The target was a CENP-V/GFA domain-containing protein from Euphyllophyta.

Target sequence: MESELVLHNGGCHCKKVRWQVQAPTSVVAWKCNCSNCSMRGTIHFVVPRQRFELLGDSEEFITTYTFGTHTAKHTFCKVCGITYTQRSNPDGIAVTLACLDPGTLSHVEIRNFDGKNWE

Starting nanobody, numbered sequentially along the chain: QVQLVESGGGLVQAGDSLRLACAASGITSRVTAIGWFRQAPGKEREYIARIGIGIGTAYYADSVKGRYTISRDNAKNTAYLQMNSLKPEDTANYYCAALESVGTSRSADKYDYWGQGTQVTVSS

Predicted starting complex, target first:
Amino acid sequence: MESELVLHNGGCHCKKVRWQVQAPTSVVAWKCNCSNCSMRGTIHFVVPRQRFELLGDSEEFITTYTFGTHTAKHTFCKVCGITYTQRSNPDGIAVTLACLDPGTLSHVEIRNFDGKNWE
Amino acid sequence: QVQLVESGGGLVQAGDSLRLACAASGITSRVTAIGWFRQAPGKEREYIARIGIGIGTAYYADSVKGRYTISRDNAKNTAYLQMNSLKPEDTANYYCAALESVGTSRSADKYDYWGQGTQVTVSS
Repeated sequence: MESELVLHNGGCHCKKVRWQVQAPTSVVAWKCNCSNCSMRGTIHFVVPRQRFELLGDSEEFITTYTFGTHTAKHTFCKVCGITYTQRSNPDGIAVTLACLDPGTLSHVEIRNFDGKNWE
Repeated sequence: QVQLVESGGGLVQAGDSLRLACAASGITSRVTAIGWFRQAPGKEREYIARIGIGIGTAYYADSVKGRYTISRDNAKNTAYLQMNSLKPEDTANYYCAALESVGTSRSADKYDYWGQGTQVTVSS
């Protein structure tokens, strides 16, 4: 049986950026060791683009940072600084685990990702 | 290659309804939404509505809110625009478009793929 997808809500701290994501209630999340991710302290899981939607006027409050190979678009709220990342290889959205509203995840397995060899 | 083909246009009278269809082929995992735009002669292309392919959240331009409904049929890769209470001002060439960026863009220049359009004419 395919894992059932549940709708998770989330967003930035000031709530100017809100989004929804379809994902299982049990996810594998990644702790990337690249210089940007280490400084941000982010742990994320990846979903296909089609399972992620920005809500309302969120786009007005998003700014984007890229570096290195410019294959990841680190997006964050320009007011409060809280982030998610749009990836281009593989395509998808890295959802910041800590930005999920409580109540829809039941289990998280955290693994390390060697991102600094991609810089 | 993403291809979009509109259908369902025609000549109707004010107050009538029409349902437009946007048949999509070659849709990749990068496409996040299907939108509808319209262009009347001598005017710029106007945003009408969009629907997300995954979660399916719909957004509408204020000019059509309450009269138009966007929907999709996942099995057929087809988006629909139900247009009710049509007015002569709704006369235009209607285009569907596909969006690869994550967002709710209302700007035509953000859309990556376009159909050739279907004409809707509303007479008094």

All structures and binding effects described here were predicted by computer, and none was measured.

The first mutant, A108P+D109E, scored about level with the starting design in silico. Neither of these nanobody CDR3 positions held a steady target contact before or after, which probably explains why a rigid proline and a longer acid were tolerated. The start remained the current lead.

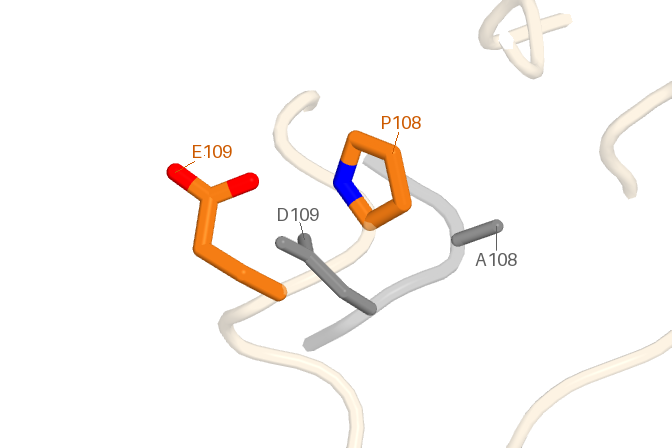
A108P+D109E, with no target residue near enough to draw; close-ups show old side chains in gray, new ones in orange and target residues in blue. Here and below, any dashes link polar atoms that lie close in one sampled model; some don't hold up in repeat predictions, and the text doesn't count them.

With T32L+G52E, predicted affinity was far lower. The binder's T32, in CDR1, had rested against target R49, while G52, in CDR2, had only grazed target E53. The mutant could not be placed reliably. A glutamate beside E53 might bring both crowding and charge repulsion, though the leucine could also have contributed.

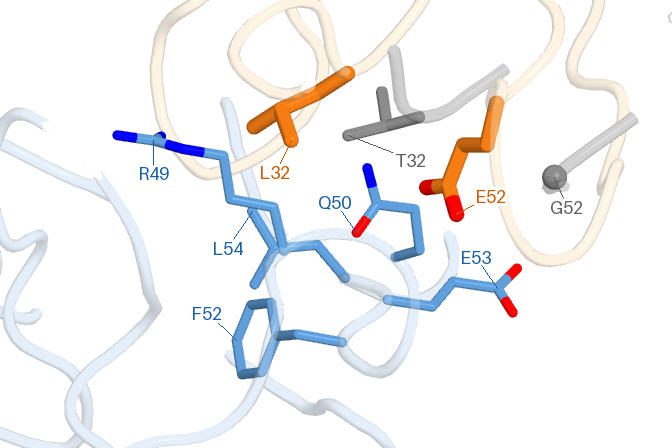
T32L+G52E near target R49, Q50, F52, E53 and L54.

I55S+Y59W also underperformed badly in silico, leaving the binding mode uncertain. In the lead's CDR2, I55 lay against target L7, Q20, V21, Q22, R51, F52 and E53, and Y59 hydrogen-bonded to the backbone of target L54 and G56. Serine would cover little of that broad patch, and tryptophan lacks tyrosine's hydroxyl, so either loss was plausible.

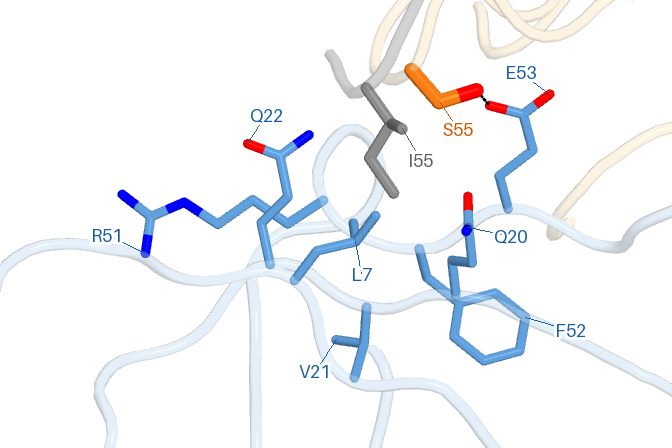
I55S beside target L7, Q20, V21, Q22, R51, F52 and E53.

G52E+E100A was predicted to weaken binding greatly, again without a dependable model of the complex. The binder's E100, in CDR3, had bonded to target R49 through its backbone, which alanine could in principle still do. Suspicion therefore fell on G52E, shared by two large drops but never tested alone.

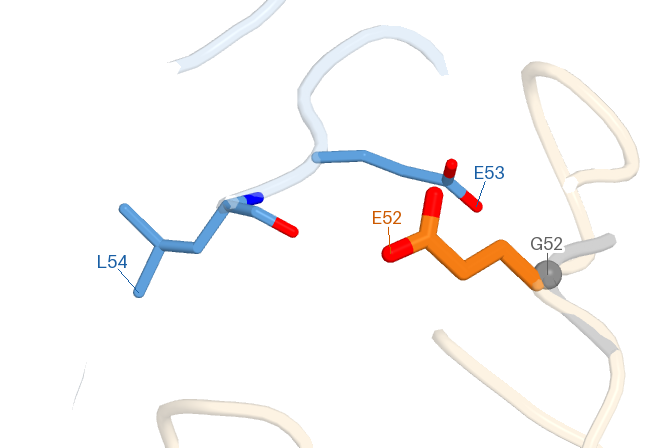
G52E laid onto the earlier design's pose, beside target E53 and L54.

For S29Y+G56K, the predicted effect was negative. The binder's S29 had just brushed target R49 and Q50, and its G56 had just brushed E53. Large side chains might not have fitted there, or the CDR2 turn might have needed glycine's flexibility, but the pose was too uncertain to tell.

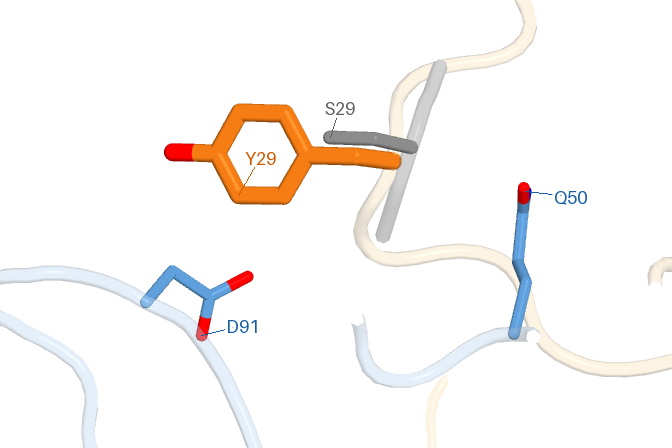
S29Y near target Q50 and D91.

S29Y+V102P likewise scored below the current lead in silico. The binder's V102 had nestled among target F52, L54 and I93, a hydrophobic patch suited to a small nonpolar side chain. With no trustworthy pose, and tyrosine again at 29, the drop could not be pinned on the proline.

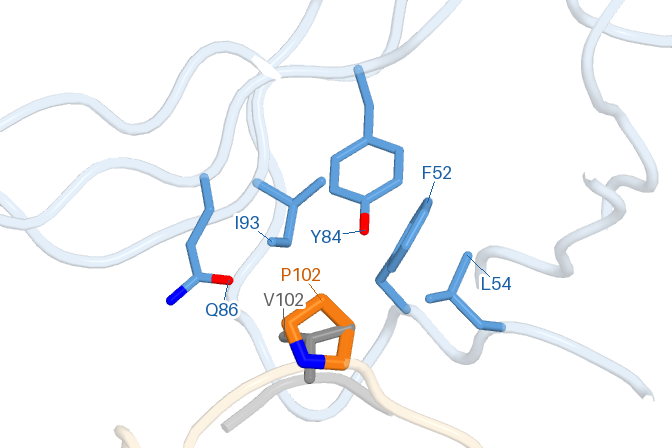
V102P among target F52, L54, Y84, Q86 and I93.

Predicted affinity was lower for R30H+G56E+E100V, whose placement was also unclear. The binder's R30 had formed a salt bridge with target D91, despite lying near the positive R49. A shorter, mostly neutral histidine would struggle to replace it. The mutant also put an acid near target E53 and removed one near R49, so several causes were possible.

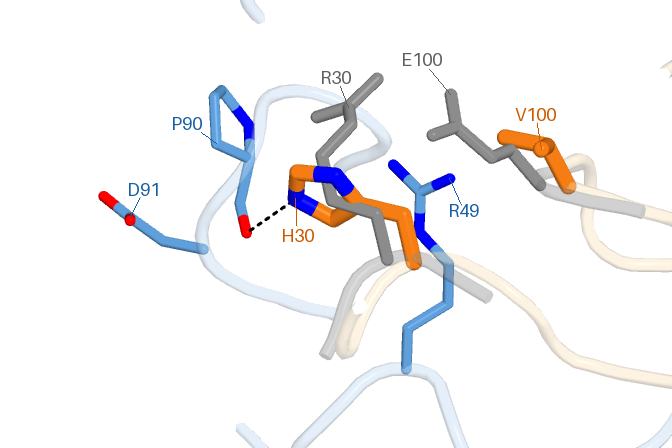
R30H+E100V near target R49, P90 and D91.

L99R+G103S outperformed the start in silico and became the current lead. In CDR3, G103 had scarcely reached target L54 and E59, whereas the serine hydrogen-bonded to E59. Position 99 had no steady contact as either leucine or arginine. Elsewhere, the binder's T57 lost its hydrogen bonds to target E53, and V102 lost touch with I93. The serine's bond may have helped, but so might a positive charge facing an acidic stretch of target.

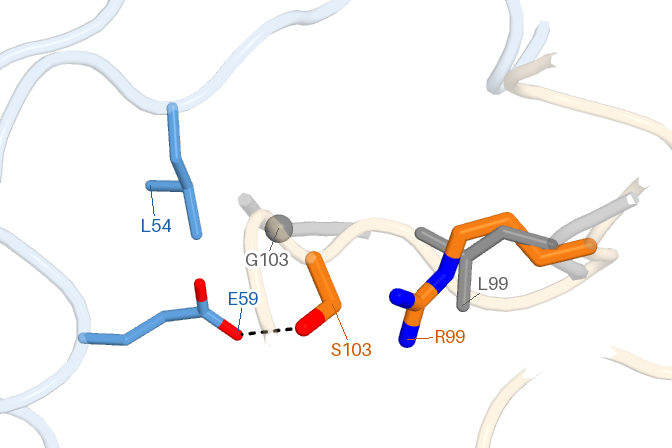
L99R+G103S with target L54 and E59.

I27F+R30Y+I53R was predicted to weaken binding sharply, and no convincing pose emerged. The binder's I27 had lightly touched target Q50, and I53 had leaned on it. Tyrosine at 30 could not keep the salt bridge to target D91, while arginine at 53 would add positive charge near target R49 and R51. Either might have hurt, as might the bulkier phenylalanine.

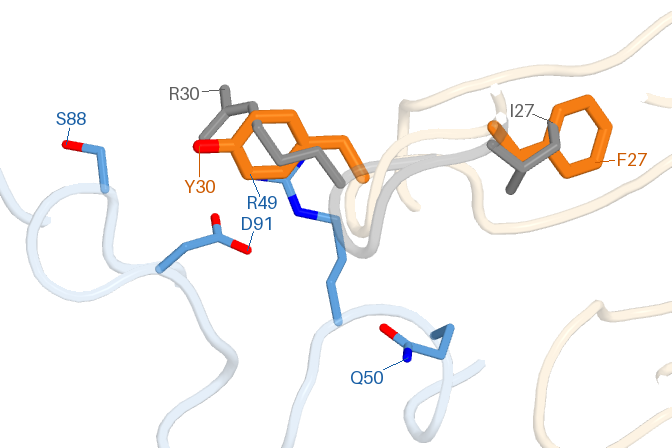
I27F+R30Y near target R49, Q50, S88 and D91.

The predicted effect of T57V+S101E was positive, making this mutant the current lead. The binder's T57 had by then only been resting against target E53; valine, similar in shape but nonpolar, kept that contact and reached L55 too. S101 had hardly met target R49, whereas glutamate formed a salt bridge with K73. Both changes looked chemically favorable, although the binder's I55 lost contact with E53.

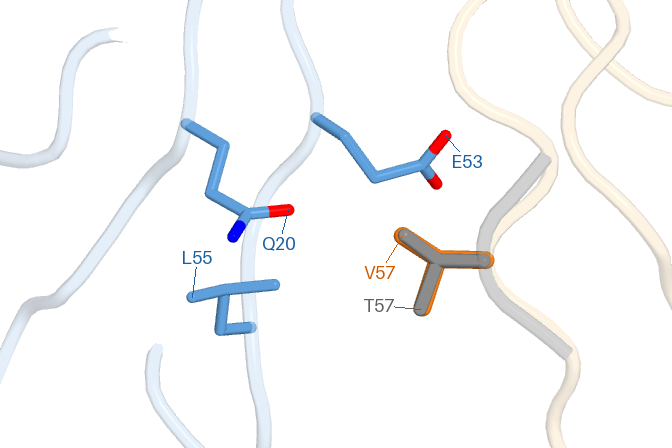
T57V beside target Q20, E53 and L55.

S29L+R50N+V102A underperformed the current lead in silico. L29 gained packing against target P48 and Q50, plus backbone hydrogen bonds with R49 and Q50. However, the binder's R50, in CDR2, gave up its salt bridge to target E53. V102 had touched target R49, F52, L54, Q86 and I93, while alanine packed only against F52, keeping the backbone bond to Q86. These losses, with thinner packing by I55 and Y59, apparently outweighed the gain.

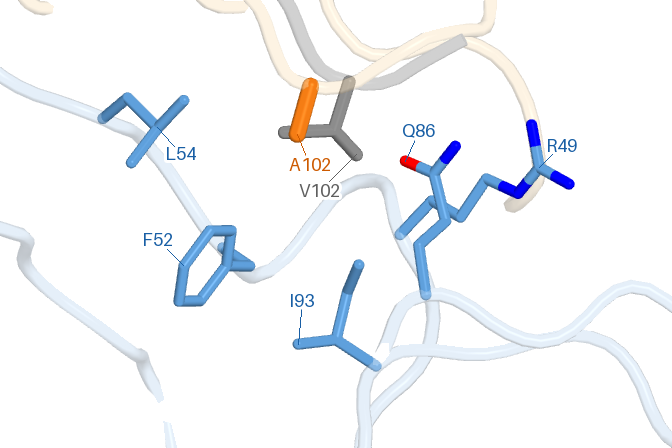
V102A with target R49, F52, L54, Q86 and I93.

G56K+Y59H+V102T scored far below the current lead in silico. The new lysine found no steady partner, and histidine lost Y59's packing on target L55 and G56 and its hydrogen bond to the G56 backbone. The more polar T102 retained only F52 and L54. Target E53 also switched its salt bridge from the binder's R50 to R99, suggesting that the loops had shifted.

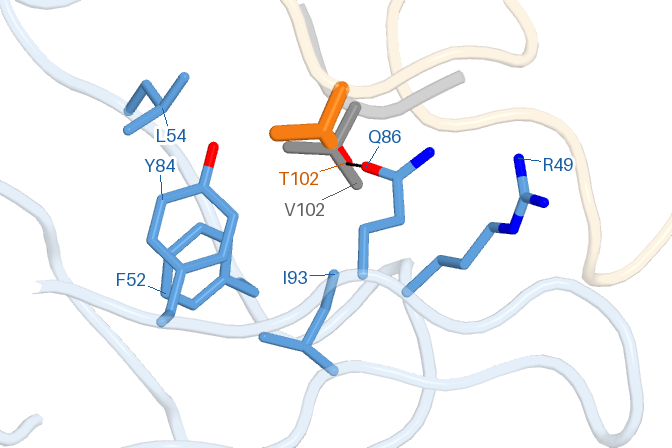
V102T with target R49, F52, L54, Y84, Q86 and I93.

A58T+E100L left predicted affinity essentially unchanged, so the lead stood. Binder position 58 made no steady contact either way, and L100 kept the backbone hydrogen bond to target R49, suggesting that the acid was dispensable. Y59 lost its hold on target L55 and G56, perhaps offset by new bonds from the binder's G54, V57 and R106 to target Q50, E53 and D57, respectively.

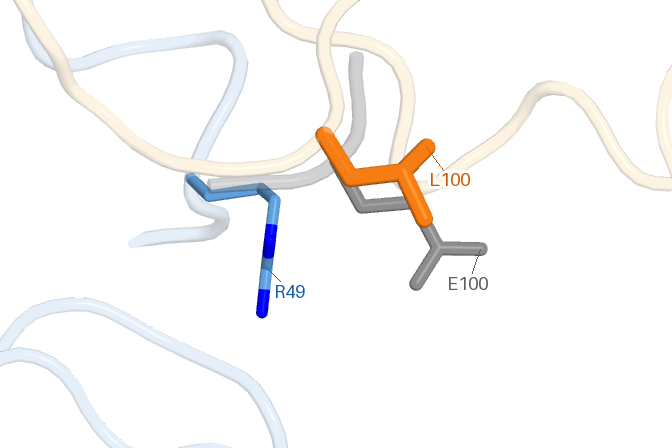
E100L beside target R49.

For V31E+E100D, the predicted effect was strongly negative. D100 gained a salt bridge with target R49, but the backbone hydrogen bonds from binder 100 to R49 and from binder 31 to Q50 were gone, with E31 merely resting on Q50. The binder's R50 lost its bridge to E53, and I55 slipped off V21 and R51. The new charge pair and some new CDR2 contacts apparently could not compensate.

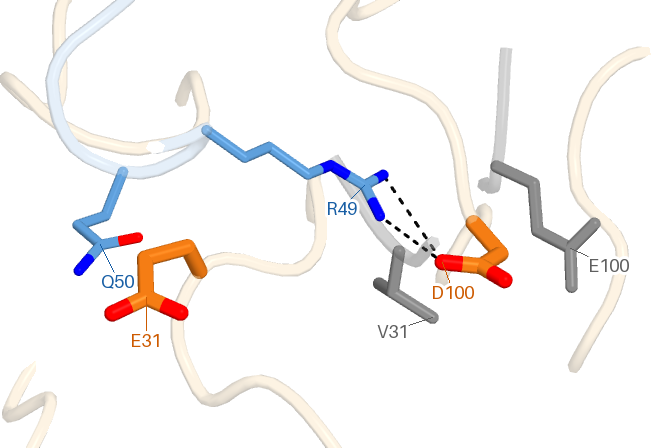
V31E+E100D near target R49 and Q50, with the old binder laid onto the new pose.

S29R+V102P+S103G was predicted to strengthen binding and became the current lead. R29, like serine, only skimmed target R49 and Q50. P102 kept F52, L54 and Q86 but lost R49, I93 and the backbone bond to Q86, and returning to glycine at 103 removed that position's bond to E59. These contacts did not explain the gain. New backbone bonds from the binder's R30 to target R49 and from G54 to Q50 may have helped, as might a stiffer CDR3. Proline was evidently acceptable here, which cast more suspicion on the earlier S29Y.

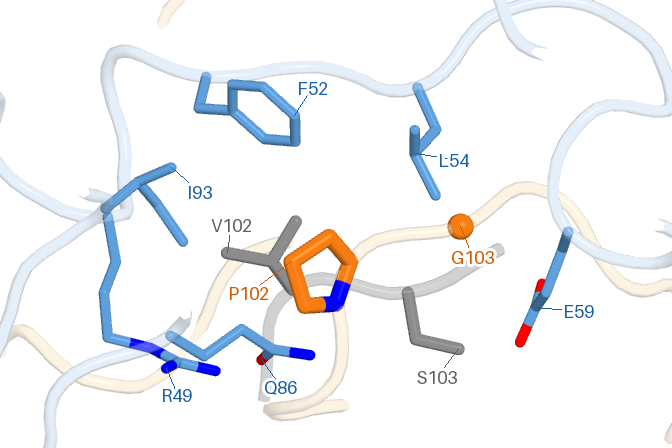
V102P+S103G with target R49, F52, L54, E59, Q86 and I93.

With R30G+T32Y, predicted affinity was lower. Glycine lost everything the binder's R30 had supplied, including the D91 salt bridge and the backbone bond to R49. Y32 lay against target E53, where threonine had touched R49. The binder's V31, I53 and G54 all let go of Q50, suggesting that this side of the interface had loosened.

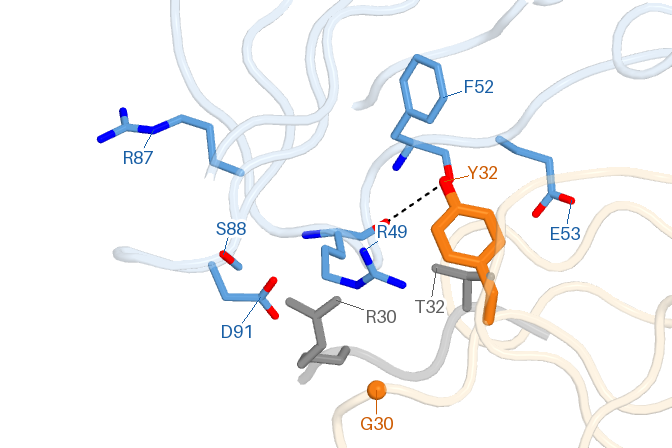
R30G+T32Y near target R49, F52, E53, R87, S88 and D91.

R29Y+T104K underperformed the current lead by a wide margin in silico. Y29 gained packing against target D91. K104 kept the backbone bond to E59 and added a salt bridge with D57, but exchanged threonine's hydrogen bond to the target's G56 backbone for simple packing. These contacts hardly accounted for so large a drop, though every mutant with tyrosine at 29 had fared poorly.

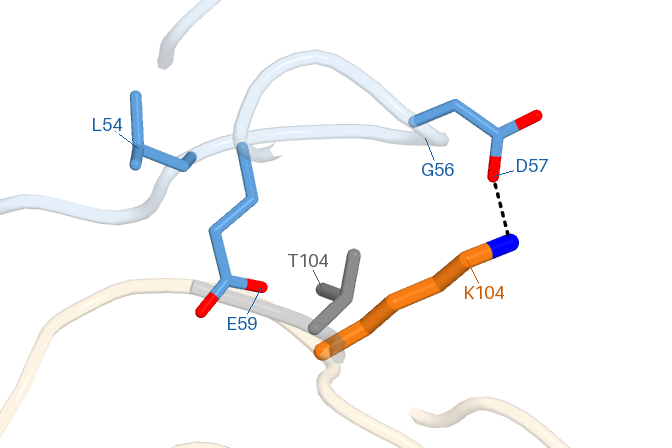
T104K with target L54, G56, D57 and E59.

The best design overall carried S29R+T57V+L99R+S101E+V102P. It scored far above the start in silico, with moderate confidence in its modelled interface, where R99 now formed a salt bridge with target E59.

Final sequence: QVQLVESGGGLVQAGDSLRLACAASGITRRVTAIGWFRQAPGKEREYIARIGIGIGVAYYADSVKGRYTISRDNAKNTAYLQMNSLKPEDTANYYCAAREEPGTSRSADKYDYWGQGTQVTVSS

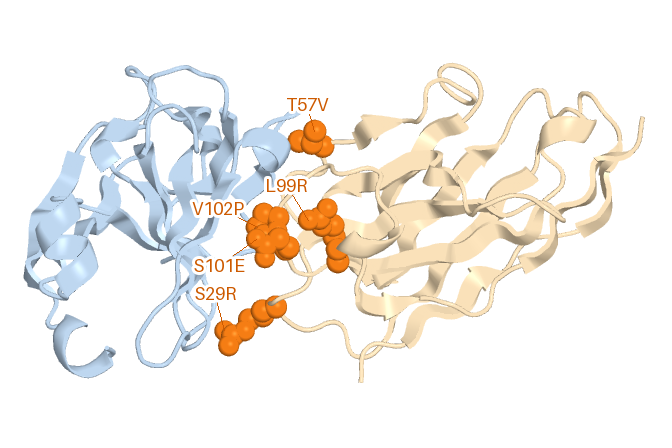
The whole final complex, with the target pale blue, the binder pale orange and side chains that differ from the start as orange spheres.

So what did this target want? Since mutations always came in groups, the answer is an inference. The predictions favored a binder that followed the target from R49 to E59, with backbone hydrogen bonds from binder 30 and 100 to R49, from 31 and 54 to Q50, and from 104 and 105 to E59. They favored complementary charges on the binder: R30 for D91, R50 for E53, R99 for E59 and E101 for K73.

For packing, they favored isoleucine at binder 55 against the patch around L7 and V21, isoleucine at 53 against Q50, valine at 57 against L55, and proline or valine at 102 against F52 and L54. Tyrosine at 59 and threonine at 104 suited the target's G56 backbone, and threonine at 32 suited R49. Binder positions 58, 108 and 109 tolerated the changes tried, as did 100 with leucine.

The predictions argued against replacing R30, putting charged side chains in place of the binder's G52 or G56, installing tyrosine at 29, shrinking I55, or using alanine or threonine at 102. Nor did they favor adding a salt bridge at the expense of established hydrogen bonds.